Target, a DUF1896 family protein: MEAILQQKLHDYIVSHNPELLLKLQENFSLTTYISDKVAVTMAMVKSLIQEGRTPYDIEELALQEMTAELRPSKFLYLKNILEEEFPDEYNKFSEAGVLTYELVNLIDACQEIFQNAEFSEANEDNRFLRYAVIAQVHDYLL

Starting nanobody, numbered sequentially along the chain: QVQLVESGGGLVQAGGSLRLSCAASGSIVRGNDMGWYRQAPGKQRELVAAIDTDGNAEYADSVKGRFTLSRDNAKNTVYLQMNSLKPEDTAVYYCNVLGRPGYWGQGTQVTVSS

Modelled complex:
């Protein structure tokens, strides 16, 4: 179970939080981060096994627990905005192999907006926040 | 394609009022959600007010209660009424279409002295 959860958490970070992945790799702390997160979650996993939950349900619930502080993804939020509102630029970055690099930079460029809005699942769909971020992306692309 | 012209800025003492106008060519205001943005020296441009095509307006917390955004679709124009101005409101103010903004105009300078 631990090895499965370690792989699932790794795959989640790669797809949802590459800015975290890059930071952890730079500091040589990726393996420690993942093993610590899984280890903290193992009490919950053991309880779910005793309840007779399926391995599939246990894995999903454990992944939700381990990723709670990583949600919502600023990376995917900005990726969606770039793809929907700036499709030519999205395609150019994707074809050039720099899409992830540019999106990580956009997280930094939007840091103040995300902080001031207290970006969370509660306001992920907020129209005013989306417009504010779109304008910052536009200015970044100038 | 679309030209947006901001006007109505100036020098005003703290506590004063200004009314900004944004005139657009064609029917761009009539057909779109519109926004007012501002940029102070050395700072990022920020959205301060947005208005949808039905006339429903939303505001940044820093200006809520002091600024009122309105639209006149017949004149293809939006207005930003700014009351109780503070030195912190000093910036160049810009209007644009929400969603994907067009090219930024020159804006209109608002300077609030203490």

All structures and outcomes were computed rather than measured, with each effect judged by comparing predicted interfaces.

## Candidate 1

For predicted binding, Ala50Gly/Leu98Phe/Arg100Val was highly detrimental, and the starting design remained the reference. In that design, binder Ala50 and Leu98 lay against target Phe128 and Tyr131, respectively, while binder Arg100 touched target Phe86 and formed a salt bridge with Glu89. Valine could not supply that charge, but the candidate had no reliable placement, leaving the cause unresolved.

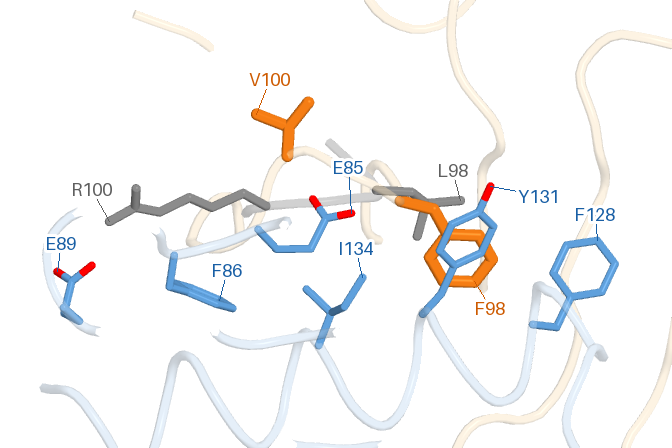
Arg100Val and Leu98Phe, with old side chains in gray, new ones in orange, and target residues including Phe86, Glu89 and Tyr131 in blue. Each close-up shows one of several predicted models, with close polar atoms joined by dashes; the text counts only contacts that most of the models share.

## Candidate 2

After Ala50Leu/Asp52Arg, modelled binding fell below that of the reference. In CDR2, Leu50 kept the contact with target Phe128 and added Tyr131. Arg52, however, exchanged a salt bridge to target Arg127 for a close approach of two positive charges, and binder Glu58 lost contact with target Phe128. Repulsion plausibly outweighed the added packing.

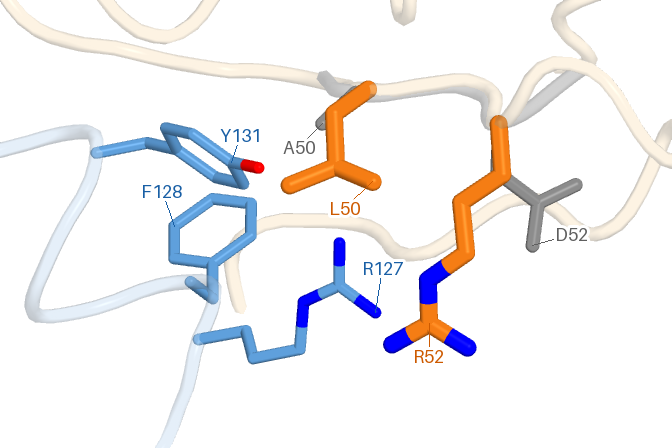
Ala50Leu and Asp52Arg with target Arg127, Phe128 and Tyr131.

## Candidate 3

With Pro101Gly, the binder was predicted to hold the target more loosely than the reference did. Glycine kept this CDR3 position's backbone hydrogen bond to target His138 but lost the proline ring's packing against Ala135 and His138. The binder shifted, gaining hydrogen bonds to target Glu112 and Asp139 while losing one to Tyr131 and the salt bridge to Arg127. The rigid ring may have helped to seat this version of the loop.

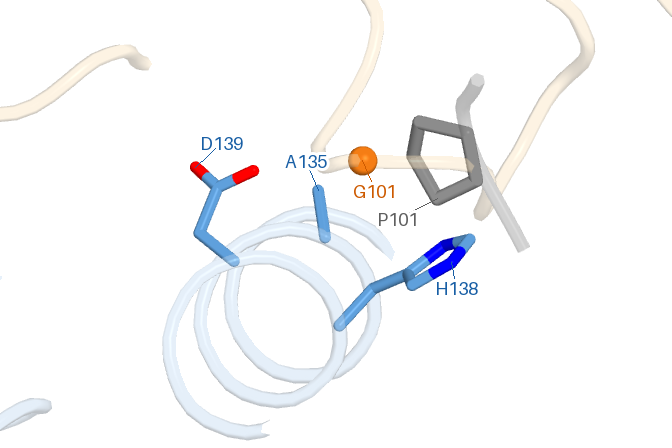
Pro101Gly with target Ala135, His138 and Asp139, the old binder superimposed on the new pose.

## Candidate 4

Relative to the reference, Glu58Ser/Leu98Tyr/Gly102Tyr made the predicted interaction much weaker. Binder Glu58 and Leu98 had rested on target Phe128 and Tyr131, and binder Gly102 had grazed target His138. Two new rings may have crowded CDR3, but the modelled complex was too uncertain to show this.

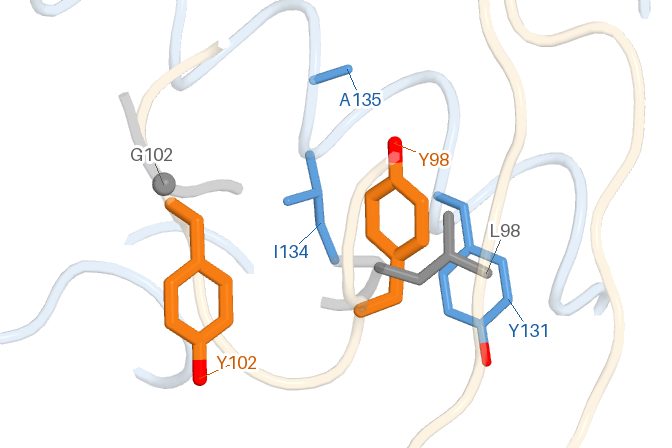
Leu98Tyr and Gly102Tyr with target Tyr131, Ile134 and Ala135.

## Candidate 5

Glu58Asp/Leu98Phe/Gly99Trp was detrimental to computed binding. Binder Asp58 gained a salt bridge to target Arg127, and binder Phe98 stayed against target Tyr131, but the tryptophan found no steady partner. Further along CDR3, Arg100 lost target Phe86 and Glu89, and binder Pro101 lost its hydrogen bond to target His138. Disturbance of this loop probably cost more than CDR2 gained.

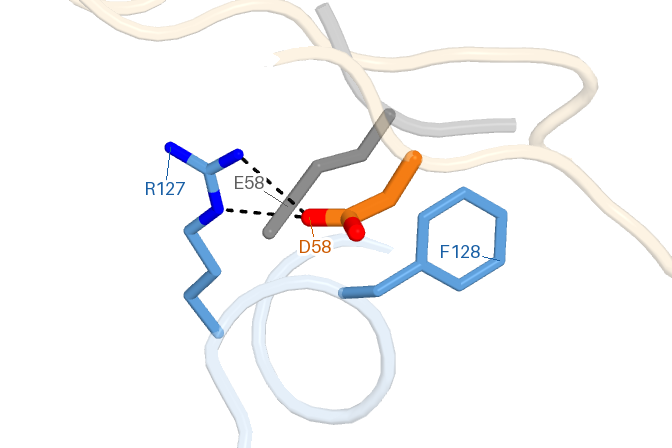
Glu58Asp with target Arg127 and Phe128.

## Candidate 6

After Gly99Leu/Pro101His/Gly102Ser, predicted binding dropped far below that of the reference. The two CDR3 glycines had only brushed the target, whereas the proline had packed against target Ala135 and His138. Glycine and proline strongly influence backbone shape, so the loop may have changed conformation, although no dependable pose was available to check.

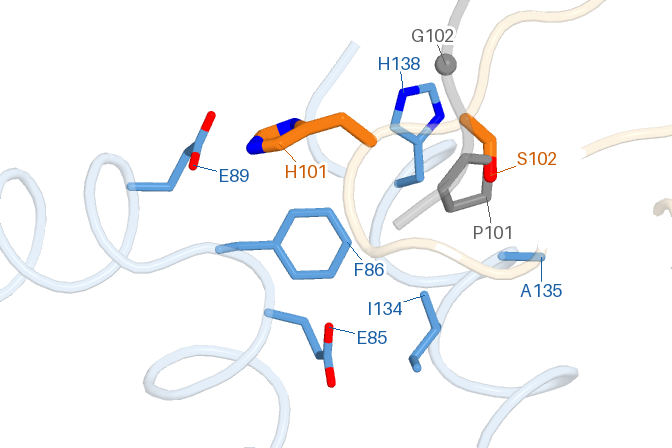
Pro101His and Gly102Ser with target residues including Phe86, Ala135 and His138.

## Candidate 7

With Leu98Ile/Arg100Tyr, the binder was expected to grip the target less tightly than the reference did. Isoleucine moved the branch point of the side chain facing target Tyr131, and tyrosine removed the charge paired with target Glu89. Either could have mattered, but the candidate's position was too uncertain to assign new contacts.

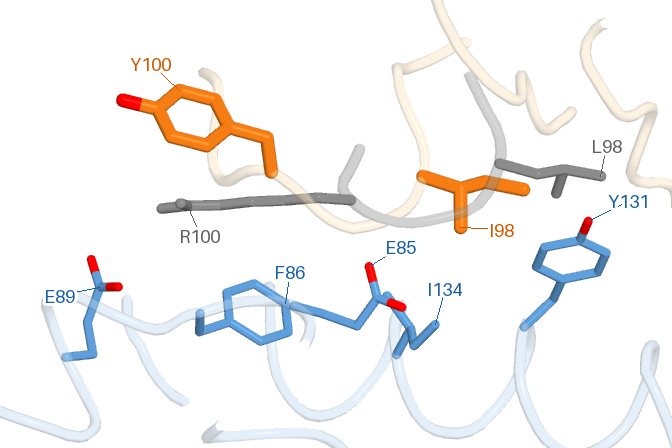
Arg100Tyr and Leu98Ile with target residues including Phe86, Glu89 and Tyr131.

## Candidate 8

Asp33Val/Asp52Trp/Tyr59Ile made the modelled interaction much weaker than that of the reference. Asp33 in CDR1 had hydrogen-bonded to target Tyr131, Asp52 in CDR2 had paired with target Arg127, and binder Tyr59 had scarcely reached target Phe128. No reliable complex emerged; the exchange of two polar partners for hydrophobic side chains was a plausible cause.

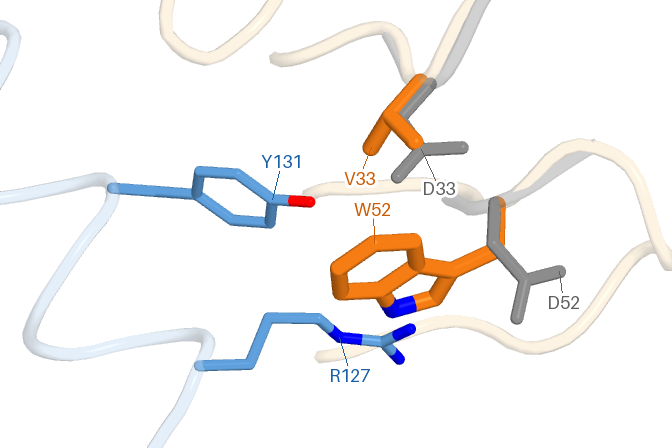
Asp33Val and Asp52Trp with target Arg127 and Tyr131, the candidate superimposed on the earlier design's pose.

## Candidate 9

Glu58Gln/Pro101Gly/Gly102Val was beneficial for predicted binding, and all three replacements were carried into a new reference. Binder Gln58 still lay against target Phe128. In CDR3, Gly101 made no steady contact, but Val102 took over both the packing and the backbone hydrogen bond at target His138. This handover may explain why losing the proline was tolerated here, unlike in candidate 3, although no replacement could be credited alone.

Elsewhere, the salt bridge to target Arg127 passed from binder Asp52 to Asp33. Framework Tyr37 and Trp104 gained contacts with target Tyr131 and Ala135, while binder Ala60 and Arg100 left target Phe128 and Phe86.

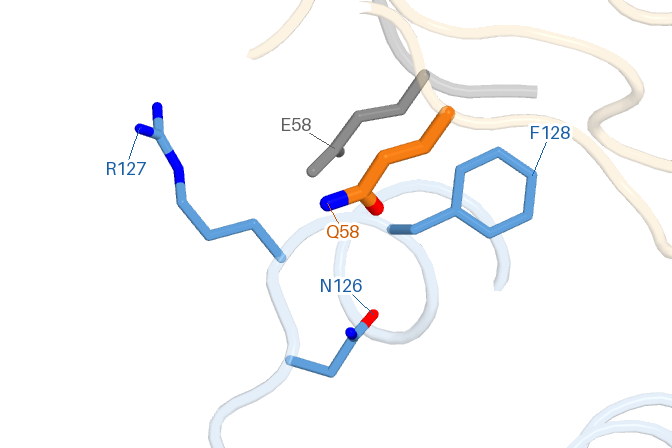
Glu58Gln with target Asn126, Arg127 and Phe128.

## Candidate 10

After Ala50Val/Gln58Asn/Gly99Ser, computed binding moved downward from the new reference. Binder Val50 reached target Tyr131 as well as Phe128, but the shorter binder Asn58 only skimmed that phenylalanine, and Ser99 in CDR3 had no lasting contact. Reduced packing at position 58 may have contributed. As in candidate 2, extra contact from position 50 came without a net gain.

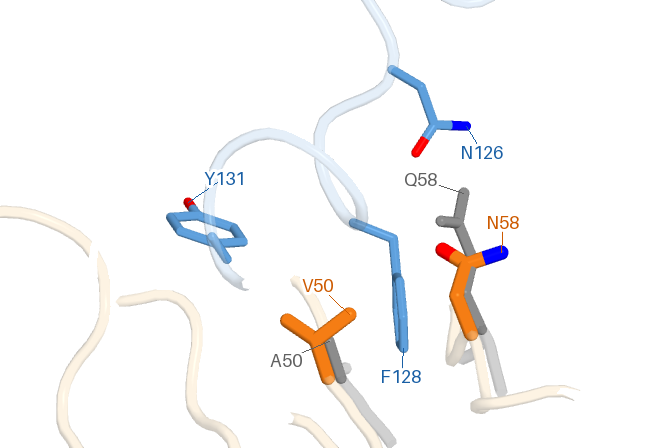
Ala50Val and Gln58Asn with target Asn126, Phe128 and Tyr131.

## Candidate 11

With Tyr59Asp/Val102Ala, the binder's predicted hold was far looser than that of the reference. Alanine shortened the side chain resting on target His138, and aspartate put a charge at a position bordering target Phe128. Both changes could have disfavored nonpolar packing, but the candidate could not be placed with confidence.

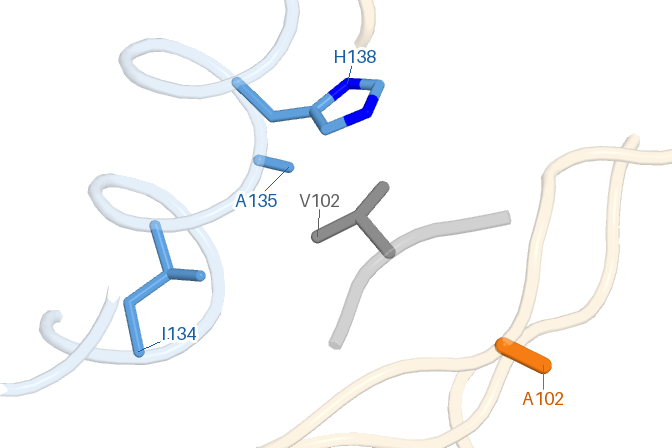
Val102Ala with target Ile134, Ala135 and His138, the candidate superimposed on the earlier design's pose.

## Candidate 12

Relative to the reference, Leu98Phe made the predicted interaction stronger, and it was carried forward. Leucine had packed against target Tyr131 alone, whereas the broader ring also reached Ile134, about one helical turn away, and probably covered this hydrophobic patch better. The binder shifted, with framework Gln44 moving from target Ala109 and Gln136 to Asp139. Framework Arg45 gave up its salt bridge to target Asp139 and settled against His138. Candidates 1 and 5 had contained the same replacement, so its companions or the earlier CDR3 sequence may have masked its value.

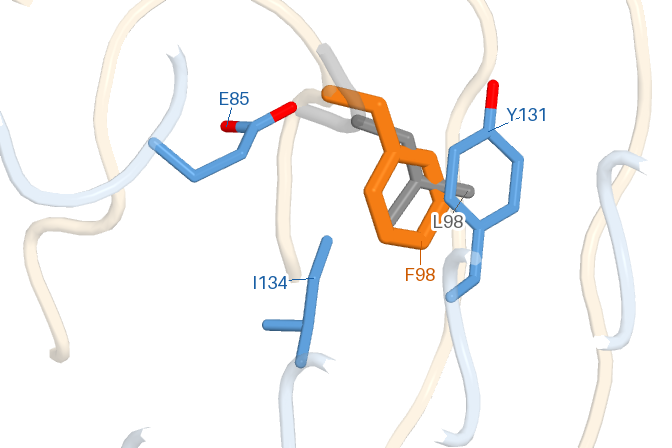
Leu98Phe with target Glu85, Tyr131 and Ile134, the old binder superimposed on the new pose.

## Candidate 13

For modelled binding, Asp52Gln/Phe98Tyr was beneficial, and this candidate became the reference. Binder Asp52 had by then no steady contact, whereas the longer, neutral glutamine hydrogen-bonded to target Arg127 and lay against it. Binder Tyr98 preserved the packing on target Tyr131 and Ile134. The visible gain was at position 52, but the two replacements were not tested separately.

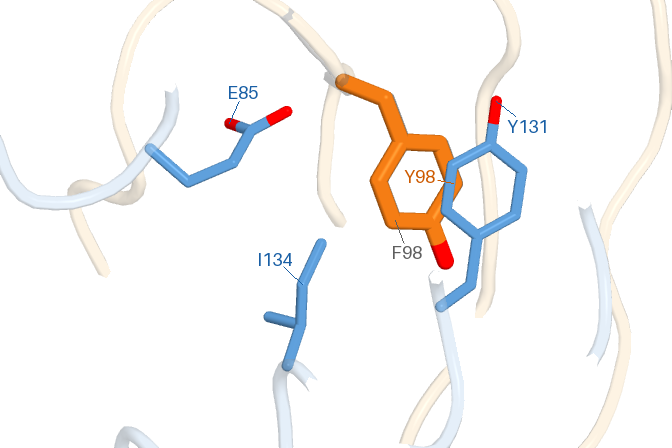
Phe98Tyr with target Glu85, Tyr131 and Ile134.

## Candidate 14

After Asp33Ser/Tyr59Ile/Tyr103Arg, predicted binding fell steeply from the reference. Binder Ser33 kept the hydrogen bond to target Tyr131 but lost both the packing on that residue and the salt bridge to Arg127. Binder positions 59 and 103 remained peripheral, and the backbone of binder Gly101 lost a hydrogen bond to target Glu85. The missing charge at position 33 was a likely contributor, though it was not isolated.

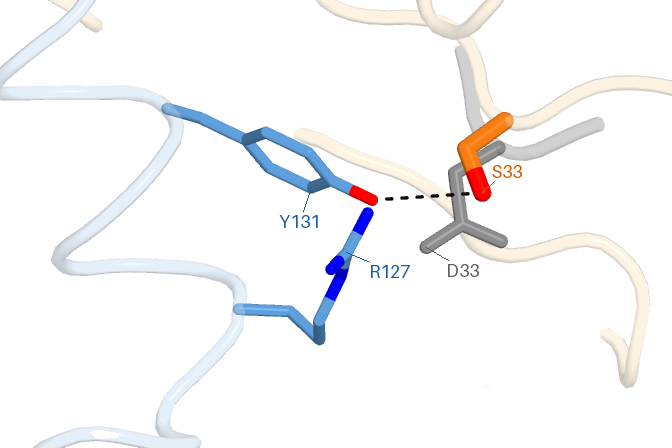
Asp33Ser with target Arg127 and Tyr131.

## Candidate 15

With Gly99Arg, the binder was predicted to hold on far more loosely than the reference did. The glycine backbone had hydrogen-bonded to target Glu85, whereas arginine made no steady contact despite its complementary charge. The binder shifted, gaining contacts with target Phe128 and Asp88 but losing those of framework Gln44 and Arg45 with target Asp139 and His138. The loop probably depended on glycine's small size or backbone freedom.

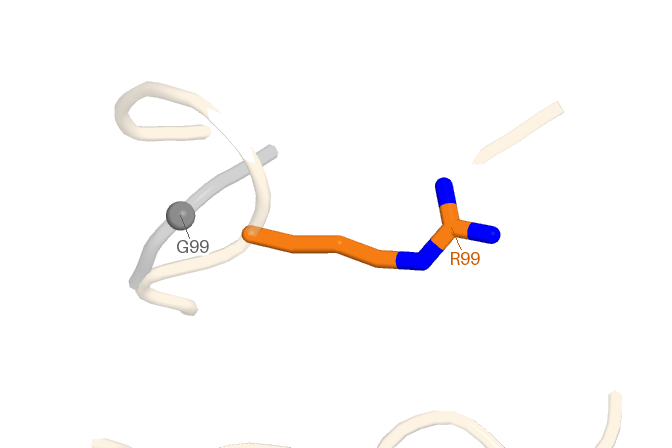
Gly99Arg, with the old binder superimposed on the new pose.

## Final design and interface requirements

The best design overall was candidate 13: QVQLVESGGGLVQAGGSLRLSCAASGSIVRGNDMGWYRQAPGKQRELVAAIQTDGNAQYADSVKGRFTLSRDNAKNTVYLQMNSLKPEDTAVYYCNVYGRGVYWGQGTQVTVSS

It carried Asp52Gln/Glu58Gln/Leu98Tyr/Pro101Gly/Gly102Val and was predicted to bind far better than the starting design, with a confidently modelled interface.

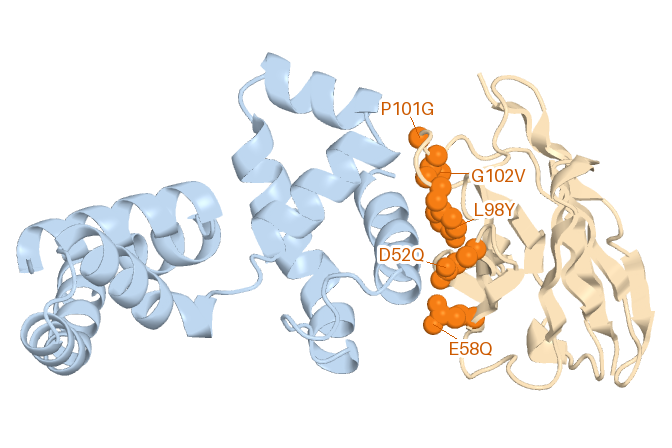
The whole final complex, with the target in pale blue, the binder in pale orange and side chains that differ from the start as orange spheres.

The predictions favored a binder that covered the target's helical face from Arg127 to Asp139. Target Arg127 was best served by an acidic binder Asp33 together with a neutral, hydrogen-bonding Gln52. Binder Leu47, a small Ala50 and a long, polar Gln58 packed around target Phe128, while an aromatic residue at binder position 98 spanned target Tyr131 and Ile134. Framework Tyr37, Gln44, Arg45 and Trp104, none of them varied, engaged target Ala135, His138 and Asp139. In CDR3, the favored arrangement was Gly99, Gly101 and a hydrophobic Val102, whose backbones hydrogen-bonded to target Glu85, with the valine now resting on target Glu85 and Phe86.

The predictions disfavored arginine at binder position 99 and, in the starting loop, Pro101Gly alone. Less certain, because they were seen only in combinations, were the penalties for other side chains at binder position 99, loss of the acid at 33, a positive charge at 52, a shorter side chain at 58 and trimming of Val102.